An antibody Fv against an L7Ae/L30e/S12e/Gadd45 domain protein

The starting design was an antibody Fv that rested mainly on helical surfaces of a ribosomal protein L7Ae/L30e/S12e/Gadd45 domain-containing protein from an Acidobacteriota bacterium. All structures and effects described here were computed, not measured by experiment.

Target: MTKDQAVASPETLFGFAVRARILLVGRDNIARARGRLHFVLVTEDLSANSRDEILEDFRHYPVVACYTSAELEKLLGVRNTKVVGFRKSTLAQSIYLALKEHRIHSPA

Starting design, with each chain numbered sequentially: VH: QVQLQQSGSELVRPGASVKLSCKASGYTFTNYFMHWVKQRPGQGLEWIGTIFFSDGGTYYDEKFKNKATLTVDTSSSTAFMQLSSLTSEDSAVYFCTRRPVIPEEGYGFQYWGQGTLVTVSA VL: QAVVTQESALTTSPGETVTLTCRSSTGAIDDETSVNWVQEKPDHFFTGLIGDTNKALPGVPARFSGSLIGHKAALTITGAQTEDESVYFCALADGVIAVFGGGTKLTVL

Predicted complex (target, then binder):
Amino acid sequence: MTKDQAVASPETLFGFAVRARILLVGRDNIARARGRLHFVLVTEDLSANSRDEILEDFRHYPVVACYTSAELEKLLGVRNTKVVGFRKSTLAQSIYLALKEHRIHSPA
Amino acid sequence: QVQLQQSGSELVRPGASVKLSCKASGYTFTNYFMHWVKQRPGQGLEWIGTIFFSDGGTYYDEKFKNKATLTVDTSSSTAFMQLSSLTSEDSAVYFCTRRPVIPEEGYGFQYWGQGTLVTVSA
Amino acid sequence: QAVVTQESALTTSPGETVTLTCRSSTGAIDDETSVNWVQEKPDHFFTGLIGDTNKALPGVPARFSGSLIGHKAALTITGAQTEDESVYFCALADGVIAVFGGGTKLTVL
Repeated sequence: MTKDQAVASPETLFGFAVRARILLVGRDNIARARGRLHFVLVTEDLSANSRDEILEDFRHYPVVACYTSAELEKLLGVRNTKVVGFRKSTLAQSIYLALKEHRIHSPA
Repeated sequence: QVQLQQSGSELVRPGASVKLSCKASGYTFTNYFMHWVKQRPGQGLEWIGTIFFSDGGTYYDEKFKNKATLTVDTSSSTAFMQLSSLTSEDSAVYFCTRRPVIPEEGYGFQYWGQGTLVTVSA
Repeated sequence: QAVVTQESALTTSPGETVTLTCRSSTGAIDDETSVNWVQEKPDHFFTGLIGDTNKALPGVPARFSGSLIGHKAALTITGAQTEDESVYFCALADGVIAVFGGGTKLTVL
């Protein structure tokens, strides 16, 4: 199984993601980084309407739905945040693999 | 010319500790992961752990969590590995190698240190 | 924890094409796994060959290529040279963790 290969826990990977500064917080920042964006994470407590808007806006990028906003605060140190982008990097690839079961959109 | 220069061979007694170094030269500043790897004869390569060079964040294989301690000194561009409570099982050659964080800086394990032999002998 | 398995030894001849494989105990290796290949020459001289499964590193001869074959990663040497006699390691790696195989000793006769 791909998720069981050489991949650290999501908690560990997110700690490194903060240190490496590959996080993009908010729709405007994510949109500005499209050429360098790996995937988008939305929280489970994002409204259905807002999620549909995100899926349309970023239909050419993978999207993962995992964690509440409160859980993201613990993992990433971001407050009141329901949408986070991950810059292209080996670290983003690792996080995307670790969250394989939570993917809600995978473009062709 | 990127080089990873490791410290010299160590001959130590069981129970002692040793601190190995890996100095990077030929770099401009970049974010990267420094990996440490153990090679015993006939055993292949064992990954020990990783340190994020710019701020010292670490992650270890479970087998080495209580054996190895990774640190960095960014001012001298040097990574360190301390091995504690040495036994004969720790006799090996130890390597440092780096991986970039972002693809614009490269792929894979391009650069390797020359290795440091550690011999634990009664 | 994953165990990465490689052929212990392979023999080829100059000019032949040889393929080394890399398998994971925890499942199939696919396009979401970053596979790396490293060459060890005598006196512990390690150099990277392939990163991100199929991307040749700078200075690597064109005869080396990386790919996925079935559920395994593969390193192919097209037109082997006598200087290719070495030990080859694969590693399944992300930015944080790396799991190395036992290595394949390639003999070129």

Heavy F33, F52 and Y59 gathered around target F16, while heavy V101 hydrogen-bonded to target T90. Light D94 and G95 hydrogen-bonded to target S94, and light E32 formed a salt bridge with target R103. Each round tested one mutation against the template, the best design up to that point.

Round 1 made heavy F52→Y in CDR-H2, where the phenylalanine lay against target F16, R19 and A20. The predicted effect was negative. The variant could not be placed reliably, but an added hydroxyl may be costly to bury on this largely nonpolar patch.

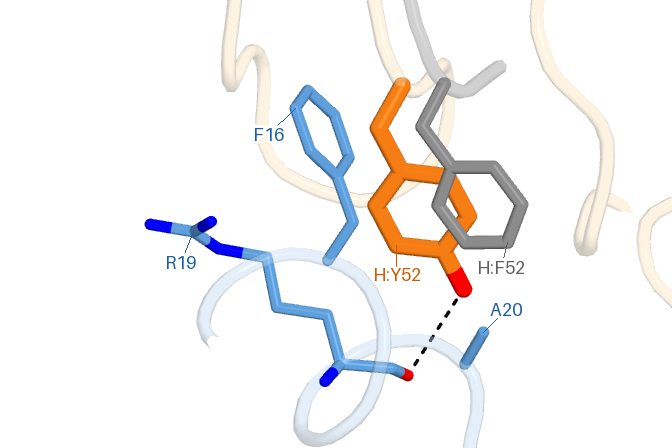
Heavy F52→Y beside target F16, R19 and A20, with the old side chain gray, the new one orange and target residues blue. Each close-up shows one of several predicted models, with close polar atoms joined by dashes; the description keeps to bonds found in a majority of the models.

Light I97→E, in round 2, replaced a CDR-L3 side chain that rested on target V7 and A8. The calculation disfavored it and left the binding position uncertain. Those small hydrocarbon groups probably offered a carboxylate no compensation for losing water.

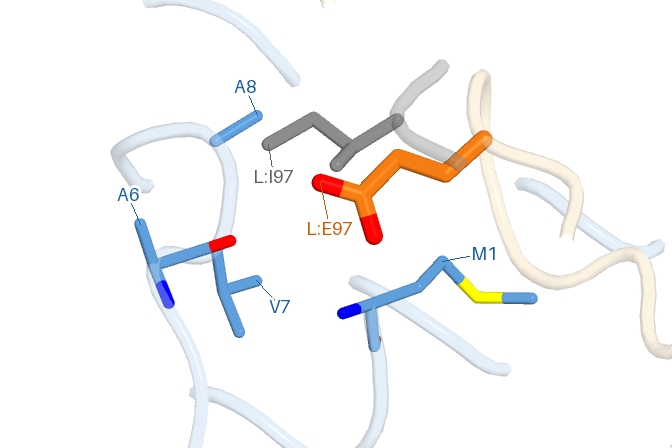
Light I97→E with target M1, A6, V7 and A8.

Round 3 introduced heavy D55→G at the CDR-H2 aspartate that lay against target R19 and formed a salt bridge with it. This was expected to reduce affinity. No dependable complex emerged, though glycine could supply neither the charge nor the side-chain contact.

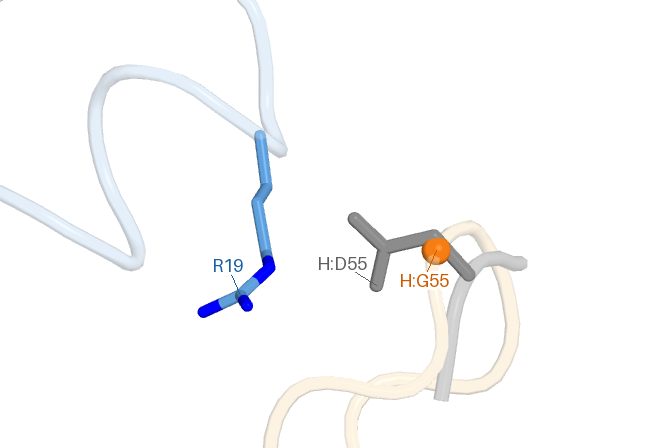
Heavy D55→G overlaid on the template's pose, with target R19.

Heavy Y59, also in CDR-H2, touched target A8, T12 and F16 before round 4 made Y59→L. The modelled interface deteriorated, and its geometry was unclear. Leucine may have lacked the reach and flat face of the ring.

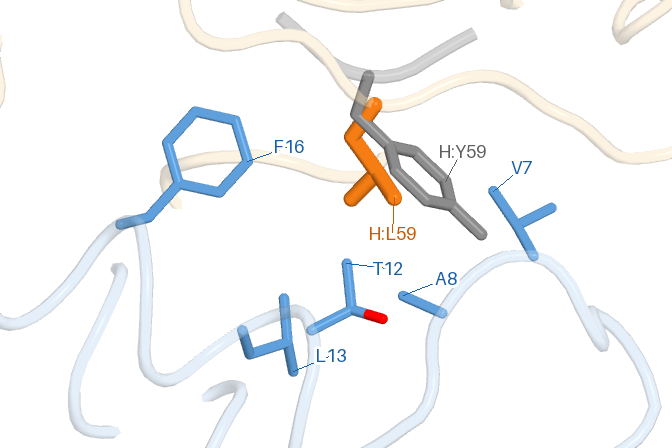
Heavy Y59→L with target V7, A8, T12, L13 and F16.

Round 5 returned to the partner of target R19 with heavy D55→T. The variant was predicted to bind more weakly. Its contacts were unresolved, but a neutral hydroxyl was presumably a poor substitute for the negative charge.

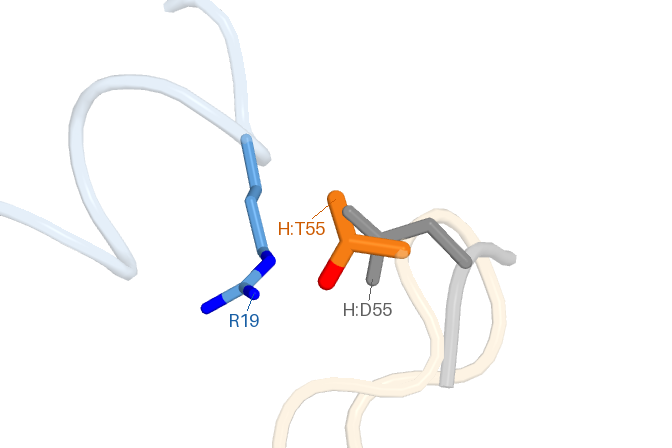
Heavy D55→T overlaid on the template's pose, with target R19.

In round 6, heavy T58→N altered a CDR-H2 residue that only grazed target F16. The predicted effect was negative, with no trustworthy placement. So faint an original contact did not explain the loss.

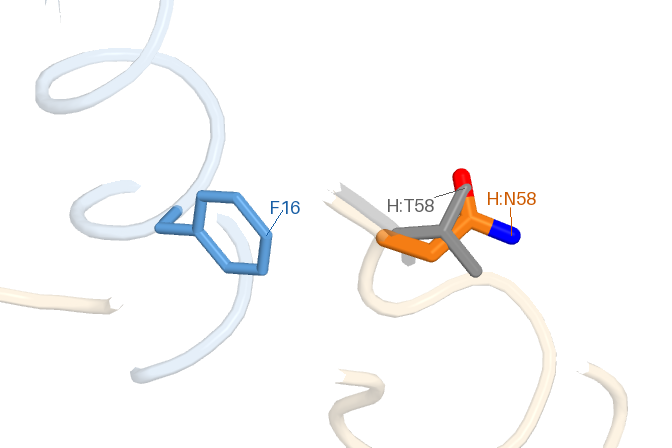
Heavy T58→N overlaid on the template's pose, with target F16.

Heavy D55→Y, in round 7, exchanged the aspartate paired with target R19 for an aromatic ring. It was disfavored by the calculation, and no clear binding mode was found. Glycine, threonine and tyrosine differ widely in size, so the missing charge was the likeliest common cause.

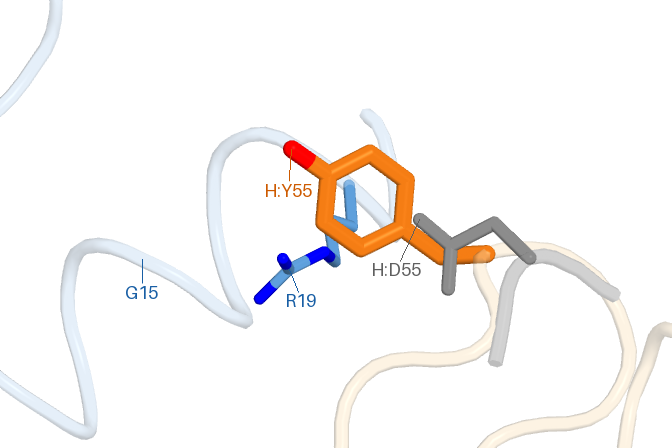
Heavy D55→Y overlaid on the template's pose, with target G15 and R19.

Round 8 made light S34→N in CDR-L1, where serine had no lasting contact with the target. The modelled interface improved, and this variant became the template. The asparagine hydrogen-bonded to target Q93, probably because its longer amide side chain spanned a gap that serine could not.

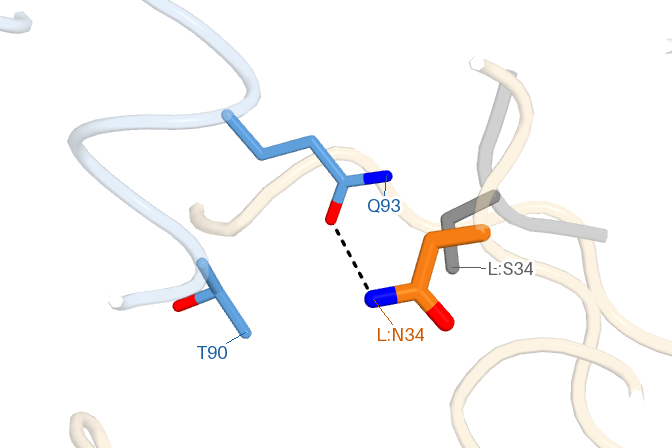
Light S34→N with target T90 and Q93.

Heavy S54→T followed in round 9, at a CDR-H2 position that made no consistent contact. The mutation was expected to reduce affinity. The complex was poorly defined, and contacts offered no explanation.

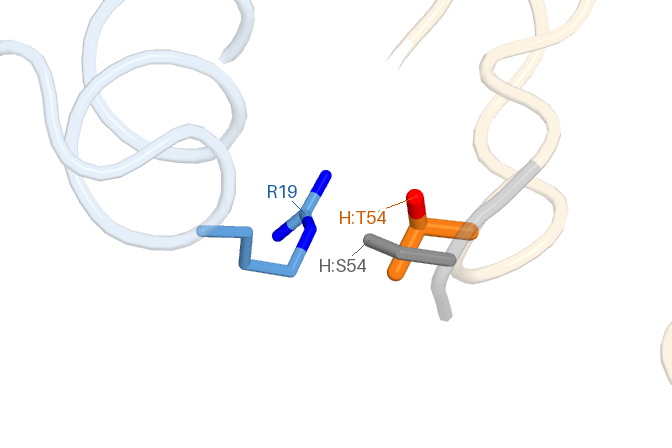
Heavy S54→T with target R19.

Round 10 repeated heavy Y59→L on the new template, where the tyrosine rested on target A8 and T12. The variant was predicted to bind much more weakly, again without a reliable structure. The result on both backgrounds suggested that hydrophobicity alone could not replace the tyrosine.

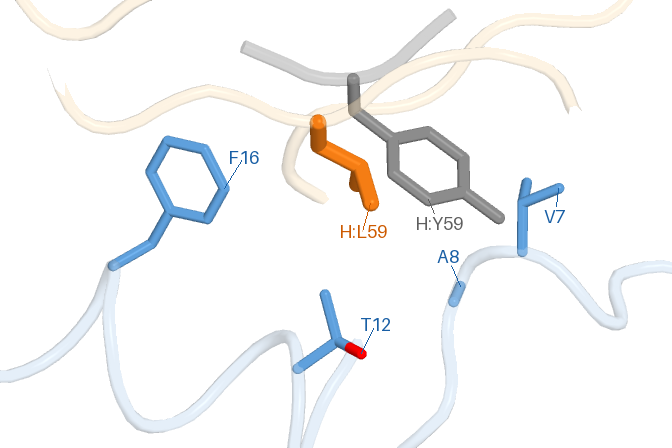
Heavy Y59→L with target V7, A8, T12 and F16.

In round 11, light G95→R changed a CDR-L3 glycine that brushed target T90 and S94. The predicted effect was strongly negative. The variant's position was uncertain, but there was plausibly no room for a long side chain so near the target helix.

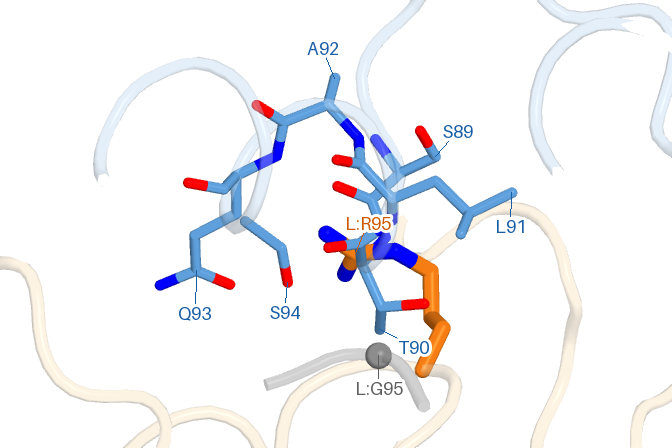
Light G95→R overlaid on the template's pose, with target S89, T90, L91, A92, Q93 and S94.

Round 12 tested light T33→R in CDR-L1, where threonine made only marginal contact with target Q93. The mutation was expected to enhance affinity and was carried forward. Light R33 formed a backbone hydrogen bond to Q93, while light I97 lost its contact with target V7. The gain may have come from a better-placed loop more than from the added charge.

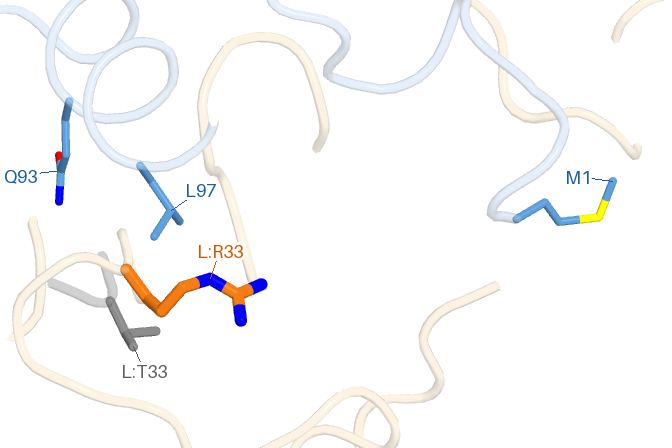
Light T33→R with target M1, Q93 and L97.

Heavy S54→F, in round 13, replaced a serine that now skimmed target R19. Predicted affinity was essentially unchanged, and the template was retained. The ring likewise only skimmed R19. Since it was tolerated, size alone could not explain the earlier threonine result, for which branching next to the backbone was a possible cause.

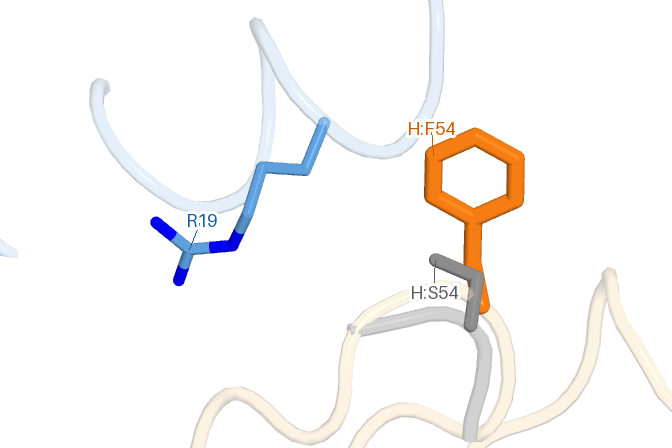
Heavy S54→F with target R19.

Round 14 made light R33→N at the residue holding a backbone hydrogen bond to target Q93. The calculation was indifferent, so arginine stayed. Asparagine preserved the bond, while light T26 gained contact with target A6 and light E32 with target Y96. The positive charge therefore seemed dispensable.

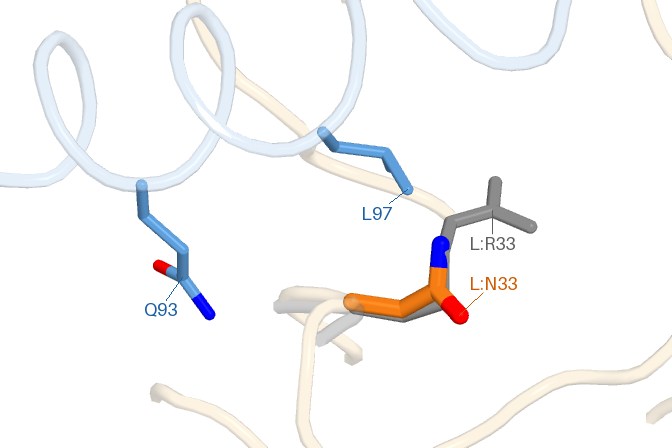
Light R33→N with target Q93 and L97.

In round 15, heavy P103→F changed a CDR-H3 proline that scarcely reached the target loop at K88 and S89. The modelled interface improved greatly, giving a new template. Heavy F103 lay against target K88, S89, T90 and Q93 and formed a backbone-to-backbone hydrogen bond with K88. Heavy V101 gained packing on target A20, heavy I102 on target R87 and light N34 on target Q93. Backbone hydrogen bonds from heavy V101 to target T90 and light E32 to target Q93 were lost. Replacing proline freed a backbone NH and added a broad ring, which together probably outweighed those losses.

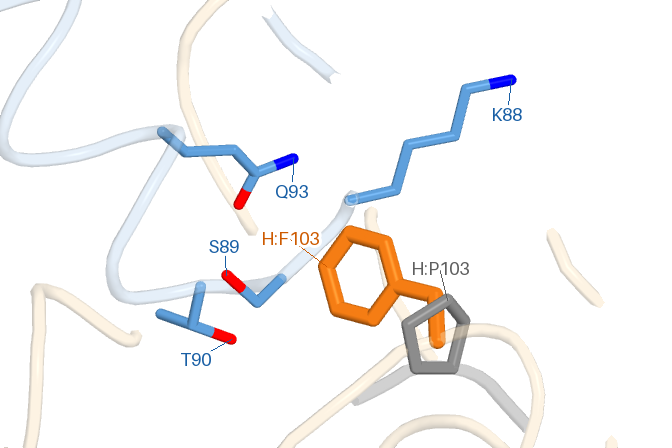
Heavy P103→F with target K88, S89, T90 and Q93.

Round 16 tried heavy F103→I, removing the ring that covered target K88 through T90 and Q93. This was expected to reduce affinity sharply. Isoleucine kept the backbone bond and the contacts with K88 and S89, but no longer packed against T90 or Q93. Light N34 also lost a hydrogen bond to target T90, although heavy E104 gained contact with target R36. The backbone bond was apparently insufficient without the ring's reach.

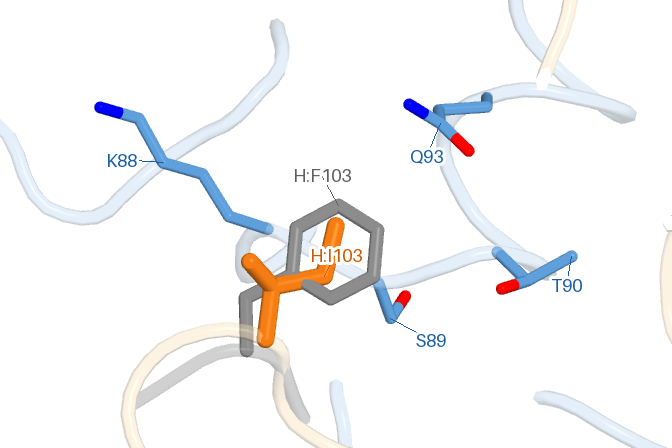
Heavy F103→I with target K88, S89, T90 and Q93.

Light A98→K, in round 17, lengthened a CDR-L3 residue that had no persistent target contact. The calculation strongly disfavored it and gave no credible placement. Contacts did not account for this, though lysine may have crowded the antibody's own loops.

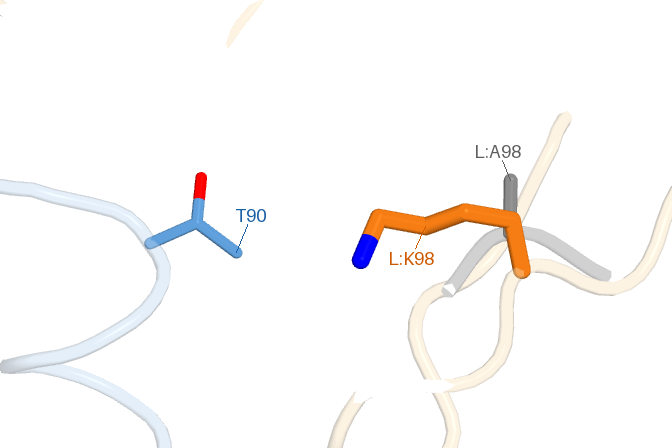
Light A98→K overlaid on the template's pose, with target T90.

Round 18 revisited light G95→R, with the glycine now making a backbone hydrogen bond to target S94. The variant was predicted to bind far more weakly and could not be positioned with certainty. As before, the close approach to the helix probably left no space for arginine.

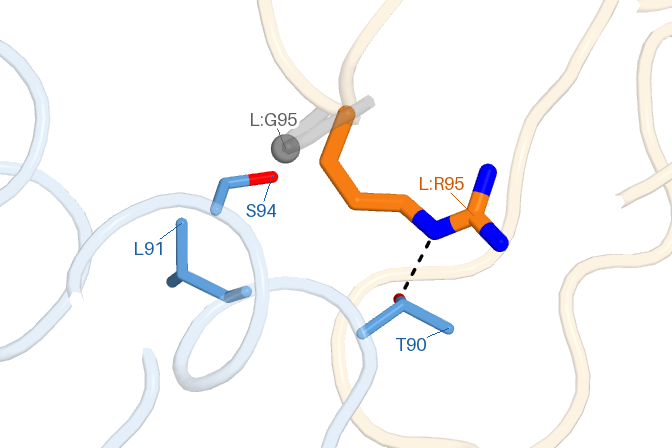
Light G95→R with target T90, L91 and S94.

The best design overall came from round 15 and carried light S34→N, light T33→R and heavy P103→F. It had a confidently modelled interface and was predicted to bind much more tightly than the start.

Final design: VH: QVQLQQSGSELVRPGASVKLSCKASGYTFTNYFMHWVKQRPGQGLEWIGTIFFSDGGTYYDEKFKNKATLTVDTSSSTAFMQLSSLTSEDSAVYFCTRRPVIFEEGYGFQYWGQGTLVTVSA VL: QAVVTQESALTTSPGETVTLTCRSSTGAIDDERNVNWVQEKPDHFFTGLIGDTNKALPGVPARFSGSLIGHKAALTITGAQTEDESVYFCALADGVIAVFGGGTKLTVL

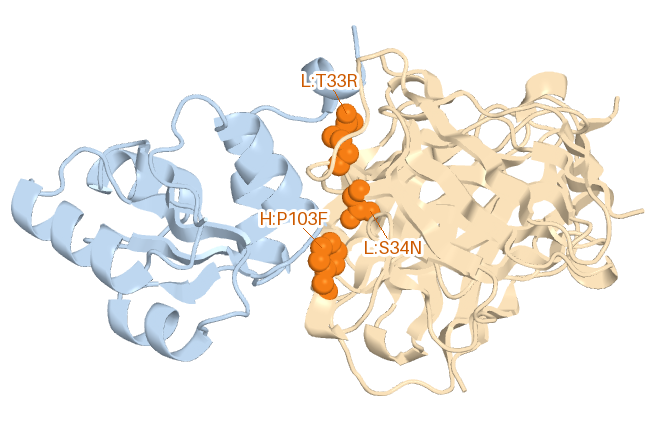
The whole final complex, with the target pale blue, the binder pale orange and side chains that differ from the start as orange spheres.

For this target, the predictions favored aromatic cover over two patches. One was the helix bearing target F16, R19 and A20, served by phenylalanine at heavy 52 and tyrosine at heavy 59. Aspartate was preferred nearby at heavy 55, although the final model showed it packing on R19 without the salt bridge. The other patch spanned target K88 to Q93, where phenylalanine at heavy 103 combined a backbone bond with broad packing.

The helix carrying target T90, Q93 and S94 called for polar partners: asparagine at light 34, a backbone bond from arginine or asparagine at light 33, and the close approach of light G95. Heavy R99 and light D52 and D94 added hydrogen bonds there, while heavy E104 and light E32 paired with target R87 and R103, respectively, though none of these was tested by mutation.

The calculations argued against long cationic side chains at light 95 and 98, glutamate at light 97, a hydroxyl on the ring at heavy 52, neutral residues at heavy 55, and aliphatic replacements for the rings at heavy 59 and 103. Even modest changes in CDR-H2, threonine at heavy 54 and asparagine at heavy 58, were disfavored.